# Tuning a minibinder against serine/threonine-protein phosphatase 1

The target is serine/threonine-protein phosphatase 1, a type of enzyme that removes phosphate groups from proteins.

Target sequence: MRTLAIGDVHGCLIALKCLLDEVGLRPDDRIVFLGDYVDRGPNSRGVIQYILELRDQYDVVCLRGNHEIMMLTARDDSRTFNSWLGYGGEETLESYAPDTGEQSDLEHVSEQHWLFLESVCQPYFEDDSHIFVHGNVRPDLPLNEQDNATLYWDKFINRGPHFSGKKVICGHTSQKSGWPLDVGHSVVIDTWACGTGWLTCLDTESGHFWQANQVCDTRSGTLA

Starting 64-residue minibinder: MKKKEVSELSVKDFGEKFEEDPEKFLNDYIFELIIYKDNIKDILENSKDEEVKKFAKRFLELIK

Predicted starting complex, target first:
Amino acid sequence: MRTLAIGDVHGCLIALKCLLDEVGLRPDDRIVFLGDYVDRGPNSRGVIQYILELRDQYDVVCLRGNHEIMMLTARDDSRTFNSWLGYGGEETLESYAPDTGEQSDLEHVSEQHWLFLESVCQPYFEDDSHIFVHGNVRPDLPLNEQDNATLYWDKFINRGPHFSGKKVICGHTSQKSGWPLDVGHSVVIDTWACGTGWLTCLDTESGHFWQANQVCDTRSGTLA
Amino acid sequence: MKKKEVSELSVKDFGEKFEEDPEKFLNDYIFELIIYKDNIKDILENSKDEEVKKFAKRFLELIK
């Protein structure tokens, strides 16, 4: 069984489909999405829908990213709505626009997609060897004592290994080089898919990774 | 519940980041300060750490 981690998708549906075709999913694979499915890229609606369809066929764990929090907050608090649009929410709304060319708004987001953001997404995931989080962890605290600022918003800084000894796999901190950052005890796989970079899938056991972009170029490598 | 949003340890880290590079800090974290404003207010009122209180007050001024 493989556990496959996927970095920040940000509406990059073409990259996601091409990536998983290149990976060649197996029926017993576990897929762990690290959050940030929405905003910035062109097809946030399609990304959520595709992930929901994957969940019908595979063991899929979905973490919540800070952009999912922004979208949920924007729905419930008009004070934050305009700010969210500026952080990529405009592109998310556009992905929900009806085919008629009408202006989109949050009313076009389906109840199934709201339930994805609210209930399917979870704050973290842990297996025997790895901790999966969107943003970061404080290395001296157990997962259930981490605050939301750390879990969802904190940029990666190398603070040493988590006290559990488990390897931390995270997104959120865009690696503008396009390559995963591996500092031994932690790996950052947000490789800037919505910019000029790549979407990354990491096999957490082997350290092998695959990458794809929005024009369906692919490449692969192995963590150093 | 509020201890789960933003901790005093996180506010202190924010303060250090802000002092190092204010423009970069705001670009990276201003939305978070906005959505956790009430938690930061509680920290300002209740913290025993004067440095944390200084930063909490500063951040509330920035997001007025």
């Amino acid at each position: 069984m493989r556990t496959l981690a996927i970095g920040d998708v940000h509406g990059c549906l073409i990259a996601l489909k091409c990536l998983l075709d290149e990976v060649g999913l197996r029926p017993d694979d576990r897929i762990v999405f690290l959050g940030d499915y929405v905003d910035r890229g062109p097809n946030s609606r399609g990304v959520i829908q595709y992930i929901l369809e994957l969940r019908d066929q595979y063991d899929v764990v979905c973490l919540r990213g800070n952009h999912e929090i922004m979208m949920l907050t924007a729905r419930d608090d008009s004070r934050t709505f305009n700010s969210w649009l500026g952080y990529g929410g405009e592109e998310t709304l556009e992905s929900y626009a009806p085919d008629t060319g009408e202006q989109s708004d949050l009313e076009h987001v389906s109840e199934q997609h709201w339930l994805f953001l609210e209930s399917v997404c979870q704050p973290y995931f842990e297996d025997d060897s790895h901790i999966f989080v969107h943003g970061n962890v404080r290395p001296d605290l157990p997962l259930n004592e981490q605050d939301n600022a750390t879990l969802y918003w904190d940029k990666f800084i190398n603070r040493g290994p988590h006290f559990s000894g488990k390897k931390v796999i995270c997104g959120h901190t865009s690696q503008k080089s396009g390559w995963p950052l591996d500092v031994g005890h932690s790996v950052v796989i947000d490789t800037w898919a919505c910019g000029t970079g790549w979407l990354t899938c990491l096999d957490t056991e082997s350290g092998h990774f695959w990458q794809a972009n929005q024009v369906c170029d692919t490449r692969s490598g192995t963590l150093a | 519940m509020k201890k789960k949003e933003v901790s005093e340890l996180s506010v202190k880290d924010f303060g250090e980041k802000f002092e190092e590079d204010p423009e970069k800090f705001l670009n990276d974290y201003i939305f978070e300060l906005i959505i956790y404003k009430d938690n930061i207010k509680d920290i300002l009122e209740n913290s025993k750490d004067e440095e944390v209180k200084k930063f909490a007050k500063r951040f509330l001024e920035l997001i007025k």

The site includes a largely hydrophobic patch around target Met70, Trp84, Tyr87 and Trp153, which the binder's second helix covers. The first helix meets the target's charged Arg138, Asp147, Asp154 and Arg159, while the binder's N-terminal loop runs along target Asn148 and Ala149.

Every structure and binding outcome here is computed from a model of the interface, not measured. Each candidate mutates the best binder so far, called the incumbent, and is compared with it.

## Candidate 1

Binder Lys4 hydrogen-bonds to the backbone of target Asn144 and Asn148, Asp13 forms salt bridges with target Arg138 and Arg159, and Phe31 sits in the hydrophobic patch. Describe the change in predicted affinity resulting from Lys4Glu, Asp13Asn and Phe31Tyr.

Prediction: Predicted affinity falls sharply.

No reliable bound arrangement emerges. Asparagine lacks the charge that pairs with the arginines, tyrosine brings a hydroxyl into greasy surroundings, and the loop residue reverses its charge. Any of these could contribute.

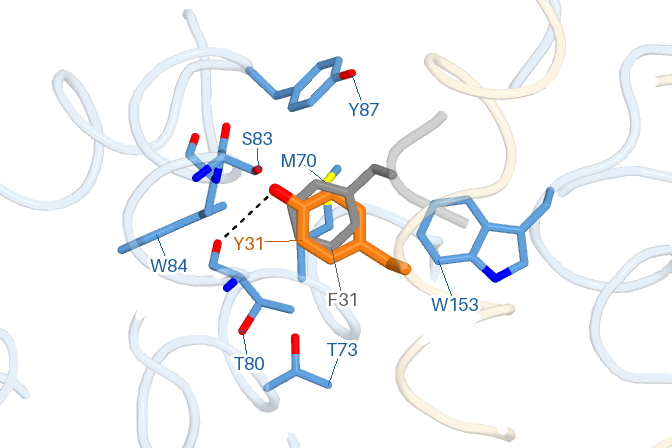
Phe31Tyr near target Met70, Trp84, Tyr87 and Trp153, with the old side chain gray, the new one orange and target residues blue. Only one of the repeated predictions is pictured each time, with dashes for its possible hydrogen bonds; a bond that most other predictions lack is treated as absent in the text.

## Candidate 2

Binder Glu5 pairs its backbone with target Asn148 and Ala149, Phe31 occupies the hydrophobic patch, and Glu32 rests against target Ala149 and Trp153. Are Glu5Lys, Phe31Leu and Glu32Lys expected to render the binder less effective at binding the target?

Prediction: Yes, far less effective in the model.

The binder cannot be placed with confidence. Leucine may underfill the patch, but its effect is inseparable from the charge reversals.

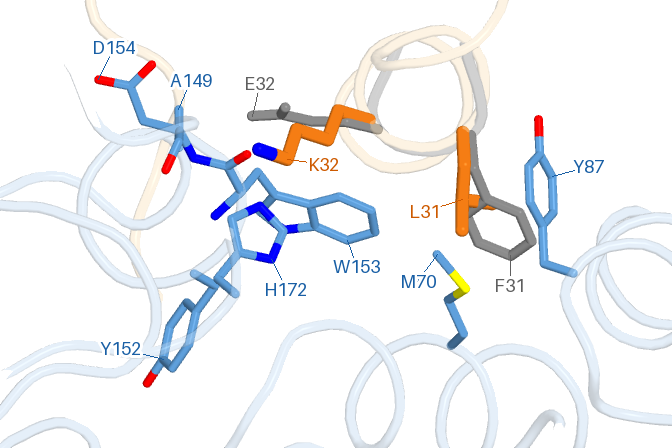
Phe31Leu and Glu32Lys, overlaid on the earlier pose, with target Met70, Tyr87, Ala149 and Trp153.

## Candidate 3

In the binder's loop, Glu5 makes backbone hydrogen bonds with target Asn148 and Ala149. Classify the effect of Glu5Leu on predicted binding as increased, decreased, or unchanged.

Prediction: Decreased, by a large computed margin.

The model finds no dependable complex. Leucine could make the same backbone bonds, so the contacts do not explain the loss. Perhaps this stretch of loop needs a polar side chain.

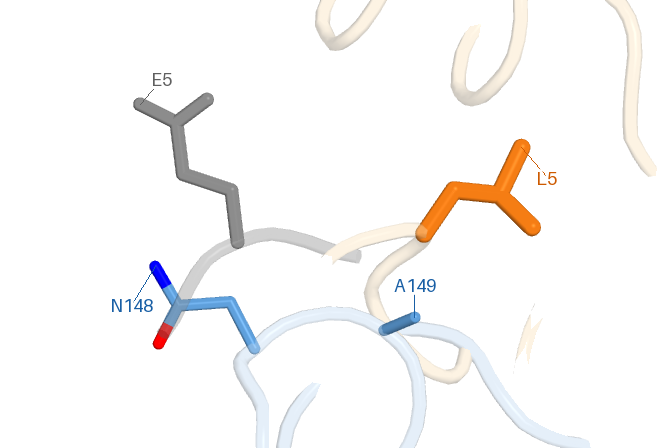
Glu5Leu, overlaid on the earlier pose, beside target Asn148 and Ala149.

## Candidate 4

From the binder's second helix, Phe31 touches target Met70, Ser83, Trp84, Tyr87 and Trp153. True or false: compared with the incumbent, Phe31Met changes predicted binding very little.

Prediction: False; modelled binding deteriorates greatly.

The binder's placement becomes uncertain. With the rest of the starting sequence unchanged, a rigid ring probably holds this aromatic patch better than flexible methionine does.

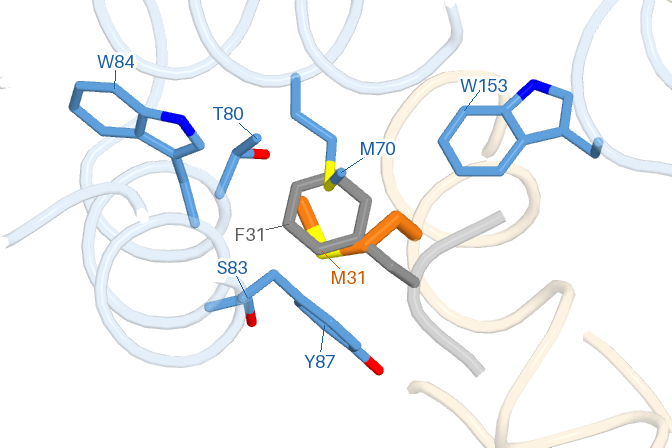
Phe31Met among target Met70, Ser83, Trp84, Tyr87 and Trp153.

## Candidate 5

Binder Leu9 leans on target Arg138, Glu32 on target Ala149 and Trp153, and Ile35 on target Thr73 and Trp153. Describe the change in predicted affinity resulting from Leu9Lys, Glu32Asp and Ile35Glu.

Prediction: Predicted affinity falls steeply.

No new contacts can be trusted. Lysine may repel the target arginine, aspartate has less reach, and glutamate at position 35 would be costly to bury. The individual effects are unresolved.

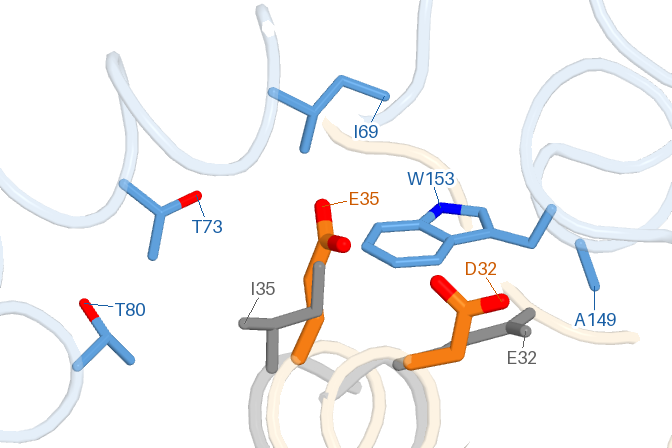
Ile35Glu and Glu32Asp, overlaid on the earlier pose, with target Thr73, Ala149 and Trp153.

## Candidate 6

Binder Lys4 hydrogen-bonds to the backbone of target Asn144 and pairs its own backbone with target Asn148. Is Lys4Thr expected to render the binder less effective at binding the target?

Prediction: Yes, it is predicted to be less effective.

Thr4 only grazes target Asn148, and the hydrogen bonds are gone. Threonine is probably too short to reach Asn144, and its branching may shift the loop.

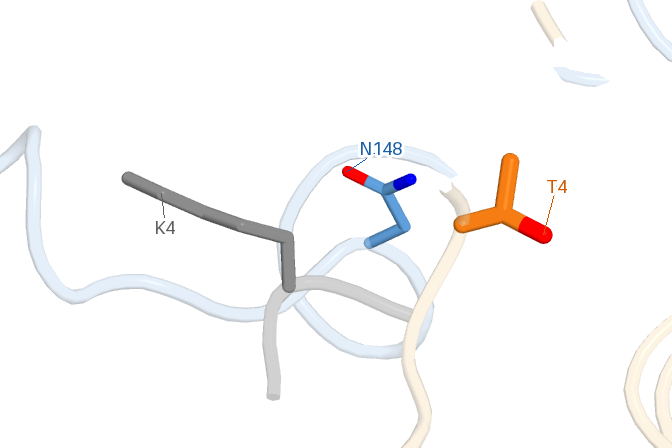
Lys4Thr beside target Asn148, with the old binder overlaid on the new pose.

## Candidate 7

Binder Leu9 contacts target Arg138, Phe31 fills the hydrophobic patch, and Glu32 meets target Ala149 and Trp153. Classify the effect of Leu9Ser, Phe31His and Glu32Arg on predicted binding as increased, decreased, or unchanged.

Prediction: Modelled binding is greatly decreased.

There is no convincing docked structure. Replacing hydrophobic side chains with polar ones plausibly weakens packing, though the arginine could also be responsible.

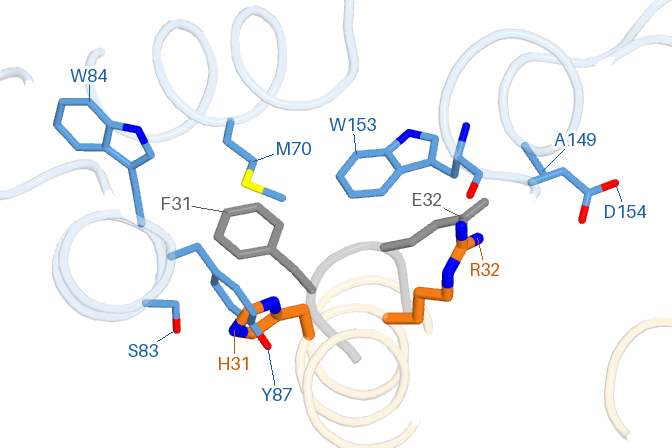
Phe31His and Glu32Arg, overlaid on the earlier pose, with target Trp84, Tyr87, Ala149 and Trp153.

## Candidate 8

Glu32, in the binder's second helix, lies against target Ala149 and Trp153. True or false: compared with the incumbent, Glu32Trp changes predicted binding very little.

Prediction: True. The starting design remains the incumbent.

The binder adopts a different pose, in which Trp32 makes no consistent contact with the target. The bulky indole may not fit where glutamate sat. Similar outcomes can conceal different interfaces.

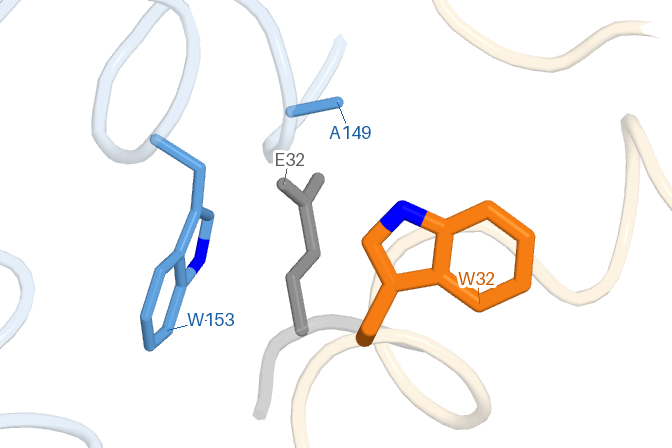
Glu32Trp with target Ala149 and Trp153.

## Candidate 9

Binder Lys4 hydrogen-bonds with target Asn144 and Asn148, Ile30 brushes target Tyr87, and Phe31 sits in the hydrophobic patch. Describe the change in predicted affinity resulting from Lys4Ser, Ile30Gly and Phe31Met.

Prediction: Predicted affinity rises sharply. This candidate becomes the incumbent, and all three mutations carry forward.

Ser4 lightly touches target Asp147 and Asn148, Gly30 has no lasting contact, and Met31 keeps the partners of phenylalanine. The gains lie further along the helix: binder Ile34 now meets target Arg79, and Ile35 reaches target Ile69 and Thr80.

Phe31Met alone was strongly unfavorable, so context matters. Removing the side chain at position 30 may let the helix settle differently against the target, but no mutation can take sole credit.

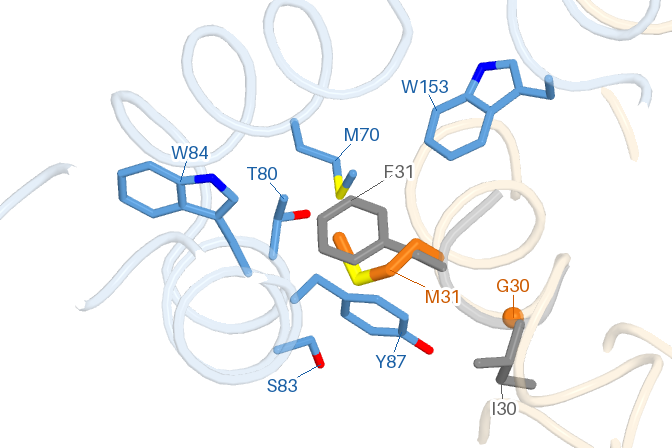
Phe31Met and Ile30Gly with target Met70, Thr80, Trp84, Tyr87 and Trp153.

## Candidate 10

Binder Ser4 makes only glancing contact with target Asp147 and Asn148. Is Ser4Phe expected to render the binder less effective at binding the target?

Prediction: Yes, far less effective by computation.

Phe4 lies against target Asn148, binder Glu5 gains a backbone hydrogen bond to that residue, and binder Phe14 reaches target Ala149. These additions do not explain the decline, although a large nonpolar ring may be poorly suited to this polar edge.

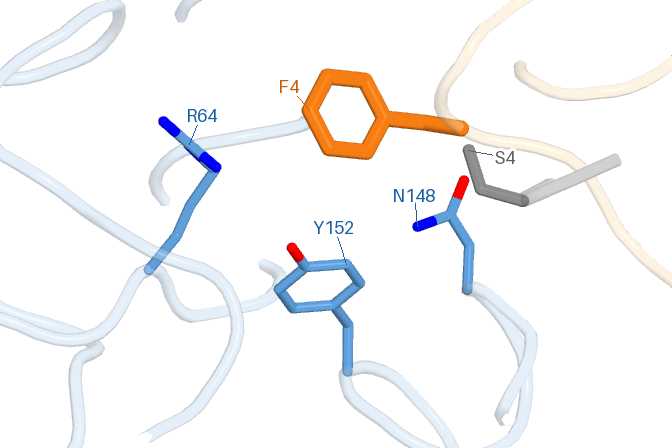
Ser4Phe near target Arg64, Asn148 and Tyr152, with the old binder overlaid on the new pose.

## Candidate 11

In the binder's loop, Lys3 has no regular partner, Ser4 skims target Asp147 and Asn148, and Val6 skims target Asp147 and Ala149. Classify the effect of Lys3Leu, Ser4Pro and Val6Glu on predicted binding as increased, decreased, or unchanged.

Prediction: Computed binding is heavily decreased.

The model cannot settle on a complex. Proline may distort the backbone next to binder Glu5, and the new glutamate may repel target Asp147. Neither idea is tested alone.

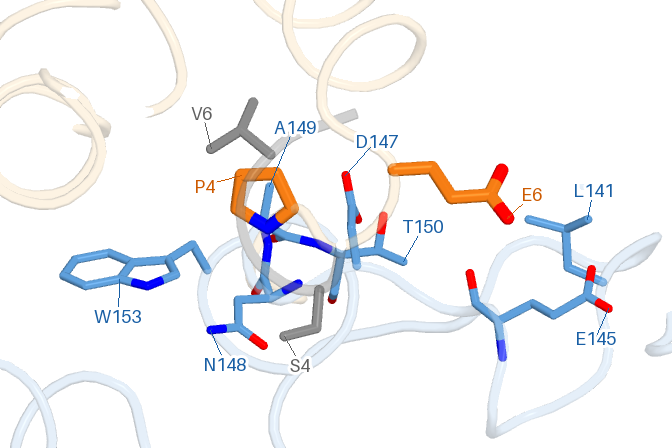
Ser4Pro and Val6Glu, overlaid on the earlier pose, with target Asp147, Asn148 and Ala149.

## Candidate 12

Binder Ile34 touches target Arg79, and Ile35 nestles among target Ile69, Met70, Thr73, Thr80 and Trp153. Binder Tyr36 contacts target Asn148 and Trp153, hydrogen-bonding to the latter. True or false: compared with the incumbent, Ile34Tyr, Ile35Val and Tyr36Val change predicted binding very little.

Prediction: False; modelled binding deteriorates severely.

No trustworthy pose remains. The smaller valines probably leave gaps around target Trp153, and valine cannot replace tyrosine's side-chain hydrogen bond. Added bulk at position 34 may also interfere.

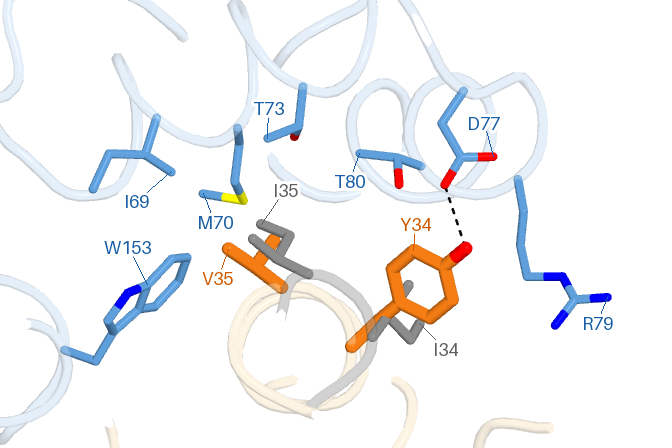
Ile35Val and Ile34Tyr with target Ile69, Thr73, Arg79, Thr80 and Trp153.

## Candidate 13

Binder Ser4 grazes target Asp147 and Asn148, Glu5 pairs its backbone with target Asn148 and Ala149, and Met31 fills the hydrophobic patch. Describe the change in predicted affinity resulting from Ser4Lys, Glu5Asp and Met31Phe.

Prediction: Predicted affinity falls.

Lys4 regains backbone pairing with target Asn148, while Asp5 keeps the backbone bonds and adds a hydrogen bond to that same residue. Phe31 covers the patch and reaches target Thr80. However, binder Ile34 loses target Arg79, and Ile35 loses target Ile69 and Met70. The lost packing may outweigh the new hydrogen bonds.

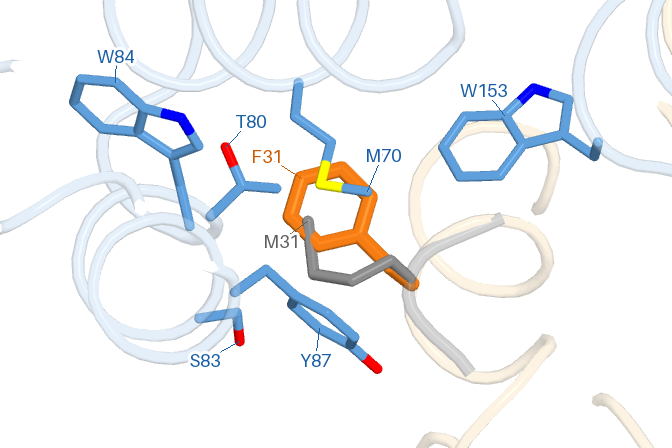
Met31Phe among target Met70, Thr80, Trp84, Tyr87 and Trp153.

## Candidate 14

Binder Ser4 and Val6 lightly touch the target stretch from Asp147 to Ala149, and Ile34 rests on target Arg79. Are Ser4Tyr, Val6Trp and Ile34Glu expected to render the binder less effective at binding the target?

Prediction: Yes, much less effective in the model.

Tyr4 contacts target Arg64, Ile69 and Asn148, Trp6 meets target Ala149, and Glu34 hydrogen-bonds to target Ser83. The first helix gains contacts too, including binder Phe14 with target Ala149 and Asp154. Yet binder Met31 leaves target Trp153, Glu32 leaves target Ala149, and Asn27 loses a backbone hydrogen bond to target Tyr87. Together, the mutations may pull the second helix out of its seat.

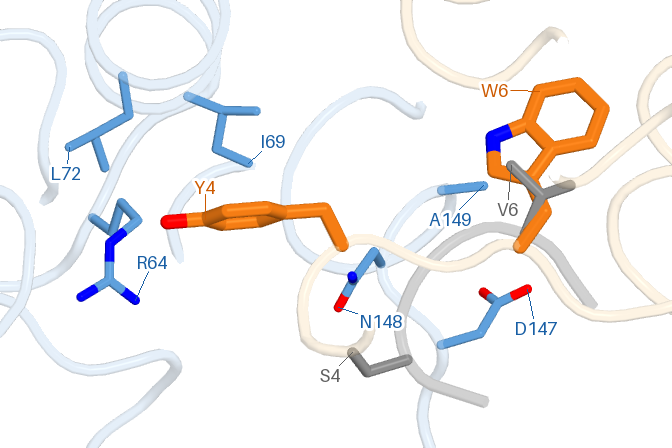
Ser4Tyr and Val6Trp near target Arg64, Ile69, Asn148 and Ala149, with the old binder overlaid on the new pose.

## Candidate 15

Binder Ser4 brushes target Asp147 and Asn148, Leu9 lies against target Arg138, and Met31 occupies the hydrophobic patch. Classify the effect of Ser4Lys, Leu9Ile and Met31Phe on predicted binding as increased, decreased, or unchanged.

Prediction: Essentially unchanged in the model, so the incumbent stays.

Lys4 pairs its backbone with target Asn148, Ile9 keeps target Arg138, and Phe31 spans the patch, including target Thr80. Binder Ile35 loses target Ile69, Met70 and Thr80, so gains and losses may cancel.

Ser4 and Met31 thus appear dispensable in this combination. Ile30Gly is the only mutation from the start that this candidate shares with the incumbent, which suggests that it matters without isolating its effect.

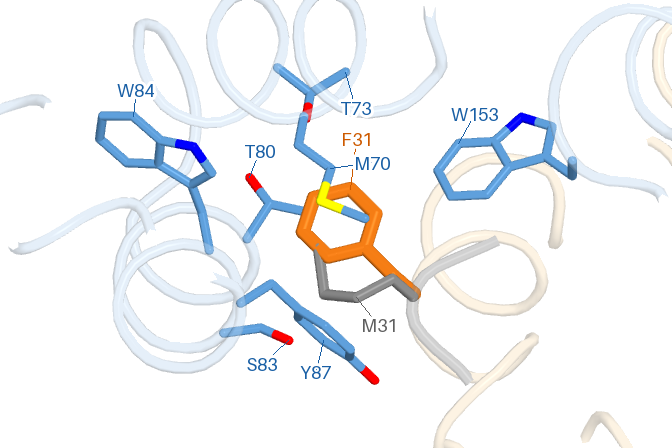
Met31Phe with target Met70, Thr73, Thr80, Trp84, Tyr87 and Trp153.

## Candidate 16

Binder Glu32 lies against target Ala149 and Trp153. True or false: compared with the incumbent, Glu32Phe changes predicted binding very little.

Prediction: False; modelled binding improves. This candidate becomes the incumbent.

Phe32 keeps both partners. Binder Ser10 gains a hydrogen bond to target Thr150, and Phe14 settles against target Ala149 and Asp154. A phenyl ring probably suits the nonpolar alanine and tryptophan better than a charged side chain does. Glu32Trp brought no gain, perhaps because of its greater size or because it was made in the starting design.

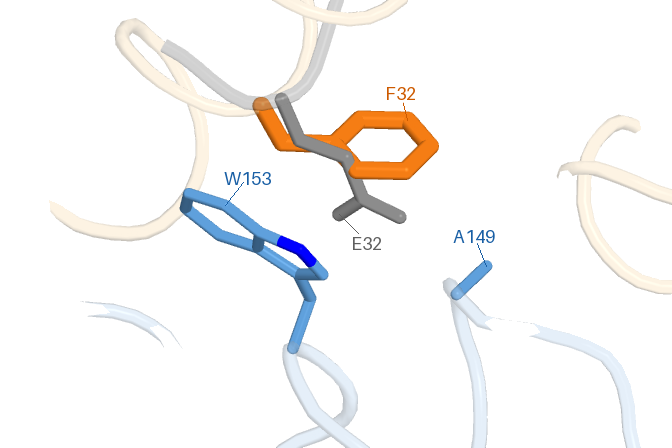
Glu32Phe beside target Ala149 and Trp153.

## What the predictions favor

Candidate 16 is the best design overall. It carries Lys4Ser, Ile30Gly, Phe31Met and Glu32Phe, and is predicted to bind far better than the start.

Final sequence: MKKSEVSELSVKDFGEKFEEDPEKFLNDYGMFLIIYKDNIKDILENSKDEEVKKFAKRFLELIK

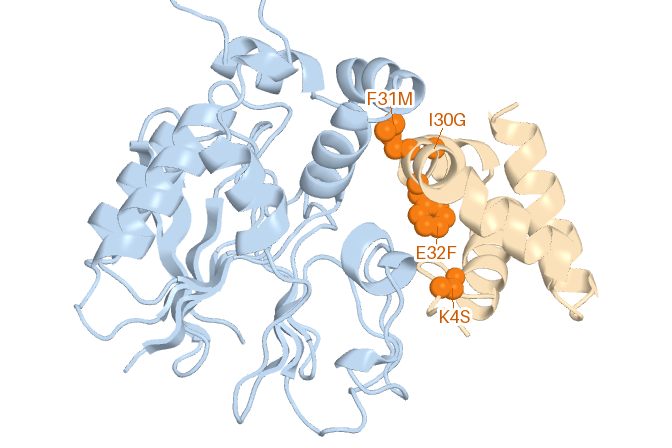
The final complex, with the target pale blue, the binder pale orange and side chains that differ from the start as orange spheres.

The predictions favor a hydrophobic face on the binder's second helix, gathered around target Trp153: Met31, Phe32, Ile35 and the hydrogen-bonding Tyr36, with Ile34 against target Arg79. Phenylalanine can also serve at position 31, and methionine succeeds there only in designs that also carry Gly30 and Ser4.

On the first helix, the favored designs keep an aliphatic residue at position 9 against target Arg138 and retain complementary polar groups. Binder Ser10 bonds to target Arg138 and Asp147, Asp13 pairs with target Arg138 and Arg159, and Lys17 pairs with target Asp154. In the binder's loop, they keep Glu5 along the target backbone, Ser7 on target Asp147, and serine or lysine at position 4.

The predictions argue against leucine at binder position 5 and threonine or an aromatic ring at position 4. More tentatively, since these came in combinations, they disfavor polar residues at position 31, charge at 35 and smaller side chains at 35 and 36. Extra loop contacts are not expected to compensate for unseating the second helix.